# Tuning a nanobody against a VapC family toxin

The target is a type II toxin-antitoxin system VapC family toxin from Lichenihabitans.

Target sequence: MKAVLIDTHALAWGLYASRRLSNVARTTIGEAENVFVSPASLYEMAHKVRLGKWPEMAPFLPNLIDELVEQGIEMVQLDAKICVLAGSMAWPHRDPFDRLLATTALSHAVPIVSADSIFDGIVSRIW

Starting nanobody, numbered sequentially like the target: QVQLVESGGGLVQAGGSLRLSCTASGRTDSIAIMAWFRQAPGKEREFLATVIWATGRTYYMDSVKGRFTISRDKGKNTVYLQMDSLKPEDTAVYYCTAVDDDIEEYAYWGQGTQVTVSS

Backbone model:
């Protein structure tokens, strides 16, 4: 079964059909049997919008969850174990969202769809 | 660079309709999203509606859903805002804006077009 976790920017770029979503990422998301997103990515997006750092995503937030359900994207659980592992993982990368995403992908044994090469060596990355 | 020019504003009676247009010119091939905002006197600029350029998919602020319709014509590089059942509260300067895929922000803004709804 082909399943993937998409990161925050891949989610955003998919929502507005951005040309920054690579052809490989687009094909992988379209052909995957399961496409996962973490609640951490939803929080990161909403947080950046509130801070004024991502105003173009503000219109998508009110209907974001319904949109994900409509597109068949599954919101995976961000449980306490994943949070503890993300905070403890022996990885020098400091970004808490990336750490939560990496641990989520590992916990579900799936690759991450991400443009960010920081995930190489930690999680299988598709881009 | 992209230039945005709004048109179609004017004076209309309450309950009436108006159609705004916004035409993009210049380097338009990187436009990802077009949107409408408005600003009433003494108020902050308010988001109204957006259209994804590639797909035509639309999103609306709840306060205008059902009364306003955003659409686009890719061949004319134009986005429209059809405004029906207008109320005096809709009186504002209406602005068109675009998200540039290369910059990933609302990079371009029009000068605005005045809409005045009389009772």
């Amino acid at each position: 079964m082909k399943a993937v976790l998409i990161d925050t920017h891949a989610l955003a770029w998919g929502l507005y059909a951005s040309r920054r979503l690579s052809n490989v990422a687009r094909t992988t998301i379209g052909e995957a049997e399961n496409v996962f997103v973490s609640p951490a990515s939803l929080y990161e997006m909403a947080h950046k919008v509130r801070l004024g750092k991502w105003p173009e995503m503000a219109p998508f937030l009110p209907n974001l969850i319904d949109e994900l359900v409509e597109q068949g994207i599954e919101m995976v659980q961000l449980d306490a174990k994943i949070c503890v592992l993300a905070g403890s993982m022996a990885w020098p990368h400091r970004d808490p969202f990336d750490r939560l995403l990496a641990t989520t992908a590992l916990s579900h044994a799936v690759p991450i769809v991400s443009a960010d090469s920081i995930f190489d060596g930690i999680v299988s990355r598709i881009w | 660079q992209v230039q945005l020019v709004e048109s179609g504003g004017g004076l209309v009676q309450a309950g009436g309709s108006l159609r705004l247009s916004c035409t993009a010119s210049g380097r338009t091939d990187s436009i990802a999203i077009m949107a409408w905002f408005r600003q009433a006197p003494g108020k902050e600029r308010e988001f109204l509606a957006t259209v994804i350029w590639a797909t035509g998919r639309t999103y609306y602020m709840d306060s205008v859903k059902g009364r306003f319709t955003i659409s686009r014509d890719k061949g004319k590089n134009t986005v429209y805002l059809q405004m029906d059942s207008l109320k005096p509260e809709d009186t504002a300067v209406y602005y068109c804006t675009a998200v540039d895929d290369d910059i990933e922000e609302y990079a371009y803004w029009g000068q605005g077009t005045q809409v005045t709804v009389s009772s």

Every structure and every effect of a sequence change described here comes from a prediction model, and none has been measured.

## Around the target's Tyr16 and the adjoining loop

The first candidate changes the nanobody's alanine 54 to phenylalanine, in CDR2. With this swap in place, predicted binding falls. Ala54 only grazes the target's Ala17, and the variant has no reliable modelled placement. A large ring may be hard to fit so close to the target loop.

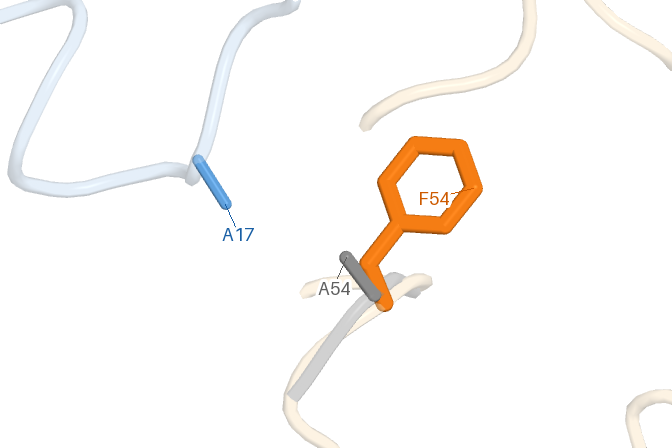
Alanine 54 to phenylalanine beside the target's Ala17, with the old side chain in gray, the new one in orange and target residues in blue. These views use one predicted model apiece and draw its polar contacts as dashes; the text follows the consensus of the predictions, so the two can differ.

According to the structural model, changing aspartate 101 to glutamate in CDR3 decreases binding. Asp101 hydrogen bonds to the target's Ser18 and to the backbone of Arg19, and forms a salt bridge with Arg19. Glutamate keeps the charge but reaches one carbon farther, which probably misaligns this network, and the model cannot place the variant with confidence.

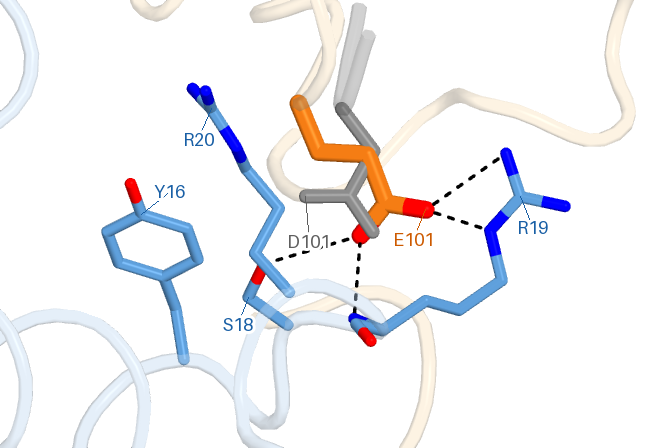
Aspartate 101 to glutamate, with the target's Tyr16, Ser18, Arg19 and Arg20.

The next candidate, serine 30 to isoleucine in CDR1, is predicted to bind more strongly. Either side chain merely brushes the target's Arg19, but the nanobody's neighboring Asp29 now gains a salt bridge to that arginine. The benefit may be indirect, with the branched isoleucine holding CDR1 in a more suitable shape. This design becomes the baseline.

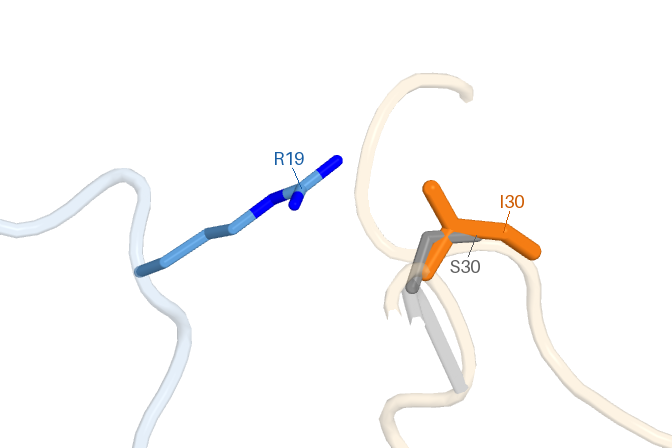
Serine 30 to isoleucine, near the target's Arg19.

With threonine 55 changed to valine in CDR2, computed binding falls sharply. Thr55 makes only glancing contact with the target's Ala17, and the variant's position is uncertain. Valine is nearly the same shape but lacks the hydroxyl, and the contacts do not explain so large a loss.

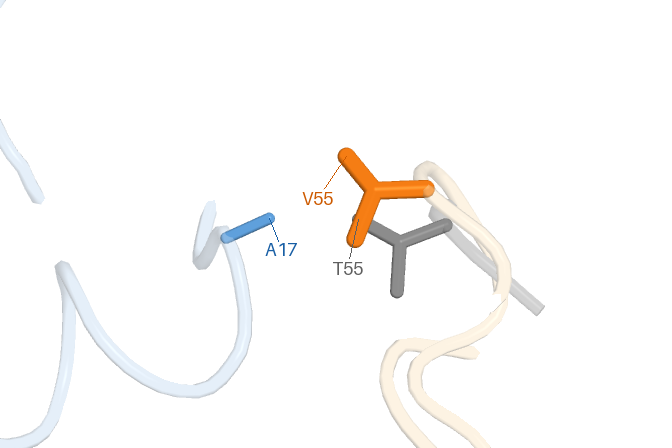
Threonine 55 to valine, beside the target's Ala17.

In the model, swapping isoleucine 33 to valine in CDR1 greatly decreases binding. Ile33 rests against two aromatic residues of the target, Tyr16 and Phe60. Valine is one carbon smaller, and with it no dependable complex emerges. This suggests that the hydrophobic patch needs to be filled closely.

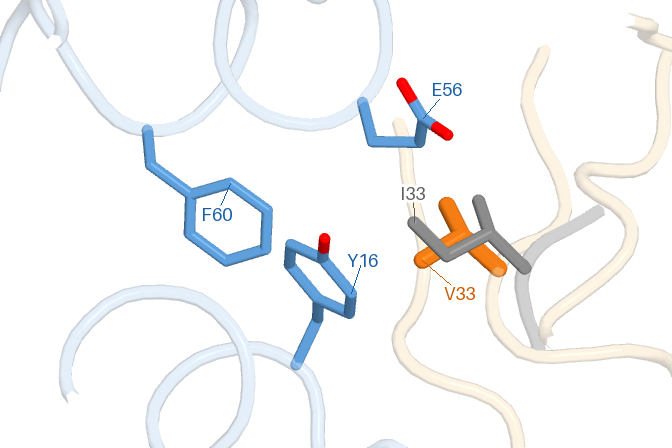
Isoleucine 33 to valine, with the target's Tyr16, Glu56 and Phe60.

All told, the aspartate 29 to isoleucine variant is expected to bind more weakly. In the baseline, this CDR1 aspartate pairs with the target's positively charged Arg19. Isoleucine cannot make a salt bridge, which is a likely reason for the loss, though the variant's placement is too doubtful to show its contacts.

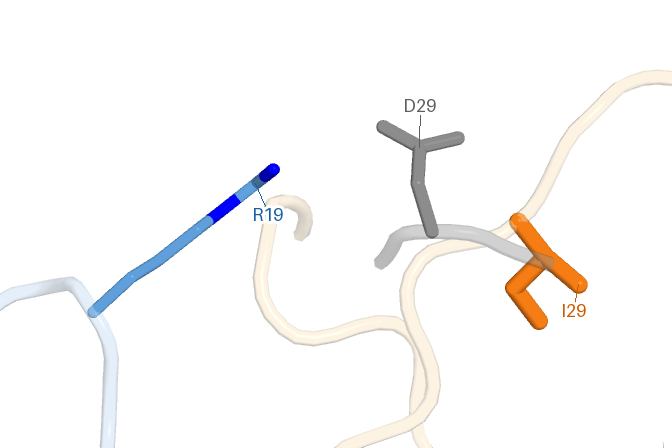
Aspartate 29 to isoleucine near the target's Arg19, with the variant laid onto the earlier design's pose.

## Along the target's Lys53 to Glu67 stretch and beside Arg20

With tyrosine 59 changed to valine in CDR2, predicted binding drops steeply. Tyr59 lies against the target's Pro59, Phe60 and Glu67, and also hydrogen bonds to Glu67. The variant finds no convincing position, probably because valine has neither the broad ring nor the reach to serve these partners.

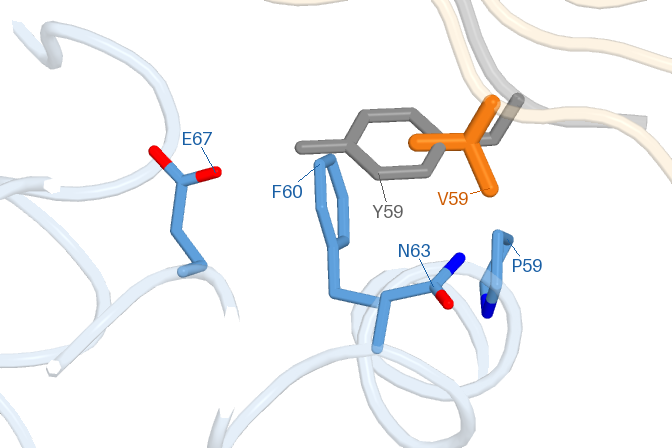
Tyrosine 59 to valine, with the target's Pro59, Phe60, Asn63 and Glu67.

The model indicates that changing glutamate 104 to phenylalanine in CDR3 strongly decreases binding. Glu104 hydrogen bonds to the target's Trp13 and forms a salt bridge with Arg20, although it also sits near the like-charged Glu56. The variant cannot be placed reliably. One reading is that a rigid, bulky ring crowds this spot.

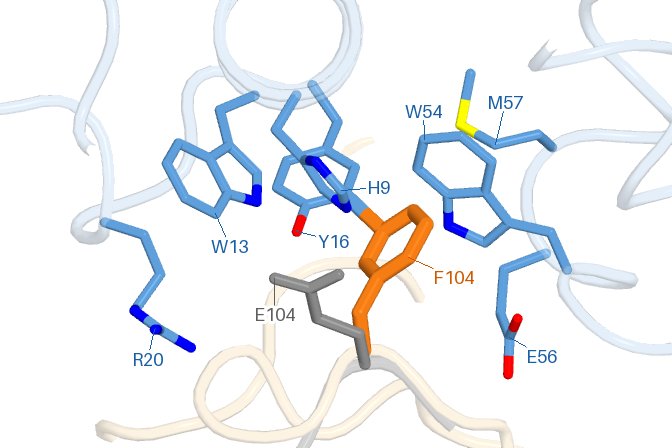
Glutamate 104 to phenylalanine, with target residues including Trp13, Tyr16, Arg20 and Glu56.

The valine 99 to tyrosine candidate, also in CDR3, is predicted to bind much more weakly. Val99 sits against the target's Glu56, and with tyrosine the model settles on no trustworthy complex. The space probably suits a compact side chain better than a long aromatic one.

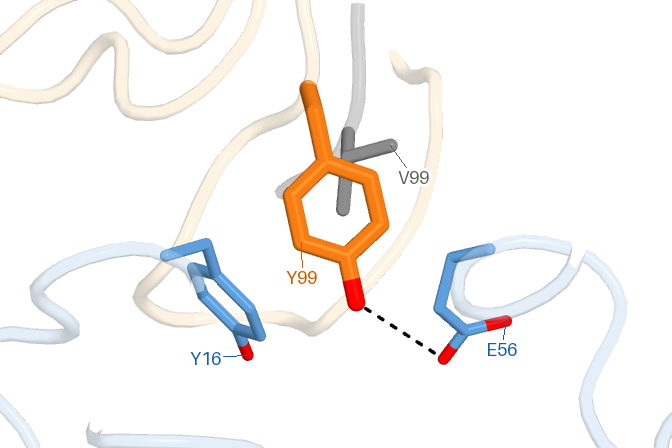
Valine 99 to tyrosine, with the target's Tyr16 and Glu56.

With glutamate 105 changed to lysine in CDR3, predicted binding rises substantially. Glu105 only skims the target's Glu56, whereas Lys105 hydrogen bonds to the backbone of the target's Lys53. The nanobody's Tyr106 also gains a backbone hydrogen bond to Glu56. Replacing a negative charge with a positive one near an acidic residue plausibly helps this part of CDR3 settle against the target. The swap joins Ile30 in the baseline.

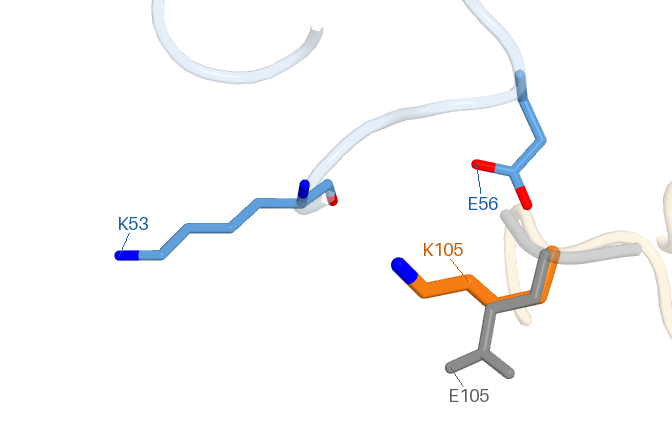
Glutamate 105 to lysine, with the target's Lys53 and Glu56.

According to the model, shortening glutamate 104 to aspartate greatly decreases binding. Asp104 keeps the hydrogen bond to the target's Trp13 and the salt bridge with Arg20, and adds a hydrogen bond to Tyr16. However, the nanobody's Lys105 loses its bond to the target's Lys53 backbone. Engaging the same partners with a shorter side chain may pull CDR3 out of position, so a new local bond can come at a cost next door.

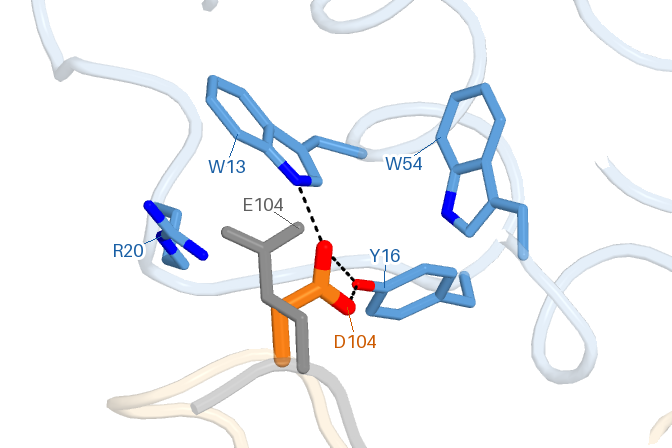
Glutamate 104 to aspartate, with the target's Trp13, Tyr16, Arg20 and Trp54.

## The charged flanks and the aromatic patch

Overall, the arginine 57 to tyrosine variant is expected to bind far more weakly. From CDR2, Arg57 forms salt bridges with Glu67 and Glu70 on a target helix. A neutral tyrosine cannot balance this acidic pair, which probably explains why the variant lacks a well-supported position.

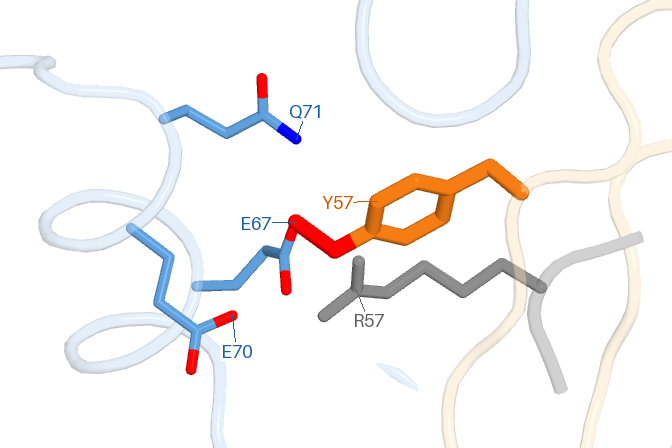
Arginine 57 to tyrosine, with the target's Glu67, Glu70 and Gln71.

With aspartate 29 changed to arginine, computed binding falls. The salt bridge to the target's Arg19 gives way to a faint contact between two positive residues, and the nanobody's Glu104 no longer rests against the target's Arg20. Together with the isoleucine candidate, this points to a preference for negative charge at position 29.

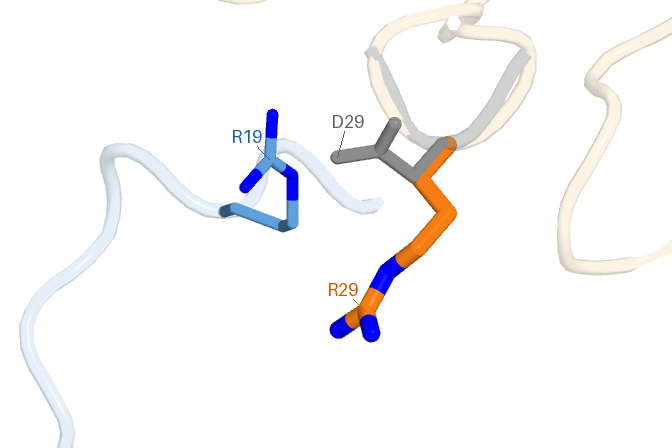
Aspartate 29 to arginine, near the target's Arg19.

In the prediction, changing isoleucine 52 to leucine in CDR2 sharply decreases binding. Like the nanobody's Ile33, Ile52 nestles against the target's Tyr16 and Phe60. Leucine is the same size but branches one carbon farther out, and its variant is not placed with any certainty. Shape therefore seems to matter here as well as hydrophobicity.

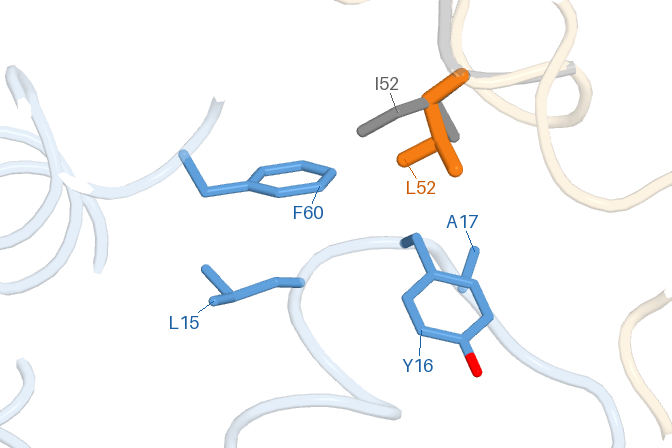
Isoleucine 52 to leucine with the target's Leu15, Tyr16, Ala17 and Phe60, the variant laid onto the earlier design's pose.

All told, the glutamate 104 to glycine candidate is predicted to bind more strongly. The bonds to the target's Trp13 and Arg20 disappear, leaving only light contact with Tyr16, Arg20 and Glu56. The nanobody's Asp102 also loses a backbone hydrogen bond to Arg20, so the contacts alone do not explain the gain. Glycine may let CDR3 relax while removing an acid from the vicinity of the target's Glu56. That would fit the other swaps here, since phenylalanine adds bulk and aspartate keeps the charge on a shorter tether. Gly104 is carried into the baseline.

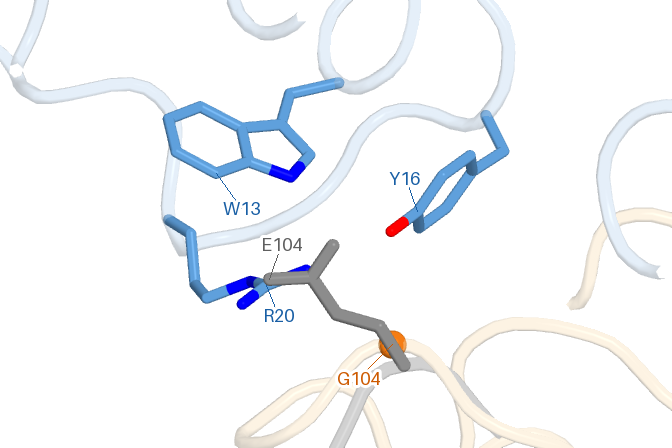
Glutamate 104 to glycine, with the target's Trp13, Tyr16 and Arg20.

With tyrosine 59 changed to threonine, predicted binding falls a long way. Thr59 still touches the target's Pro59 but no longer reaches Phe60 or Glu67. In CDR3, Asp101 gains a salt bridge with the target's Arg19, while Lys105 and Tyr106 lose their hydrogen bonds to the target's Lys53 and Glu56. As with valine, a short side chain seems unable to stand in for the ring, even when it carries a hydroxyl.

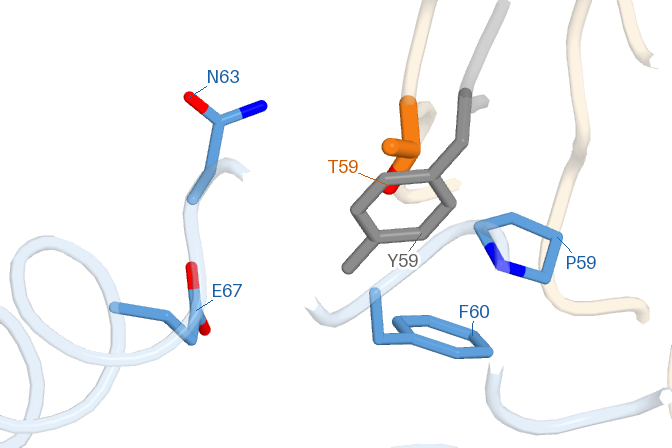
Tyrosine 59 to threonine, with the target's Pro59, Phe60, Asn63 and Glu67.

## The interface as a whole

The best design combines serine 30 to isoleucine, glutamate 105 to lysine and glutamate 104 to glycine. It is predicted to bind far more strongly than the starting nanobody, and its interface is modelled with confidence.

Final sequence: QVQLVESGGGLVQAGGSLRLSCTASGRTDIIAIMAWFRQAPGKEREFLATVIWATGRTYYMDSVKGRFTISRDKGKNTVYLQMDSLKPEDTAVYYCTAVDDDIGKYAYWGQGTQVTVSS

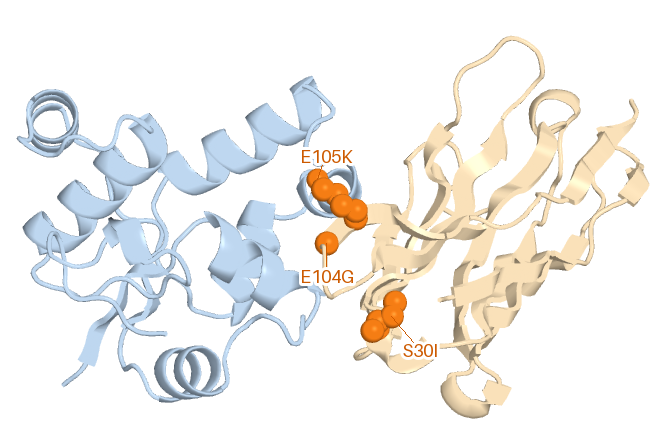
The final complex, with the target in pale blue, the nanobody in pale orange and the side chains that differ from the start as orange spheres.

The predictions favor a closely fitted hydrophobic center. The nanobody's Ile33 and Ile52 cover the target's Tyr16 and Phe60, and its Tyr59 spans the target's Pro59, Phe60 and Glu67. The nanobody's Ala32, Phe47 and Thr50 add packing, though no swap tests them.

Around that center, the predictions favor complementary charge. The nanobody's Arg57 meets the target's Glu67 and Glu70, while its Asp29 and Asp102 pair with the target's Arg19, and its Asp101 hydrogen bonds to the same loop. Near the target's Lys53 and Glu56, CDR3 does best with glycine at 104 and lysine at 105, alongside Tyr106. In CDR1, isoleucine is preferred to serine at 30.

The changes to avoid in the nanobody, on these predictions, are aromatic bulk at 54, 99 or 104, short side chains at 59, and loss of the matching charge at 29 or 57. Conservative swaps also call for caution, since valine at 33 or 55, leucine at 52, glutamate at 101 and aspartate at 104 all weaken predicted binding.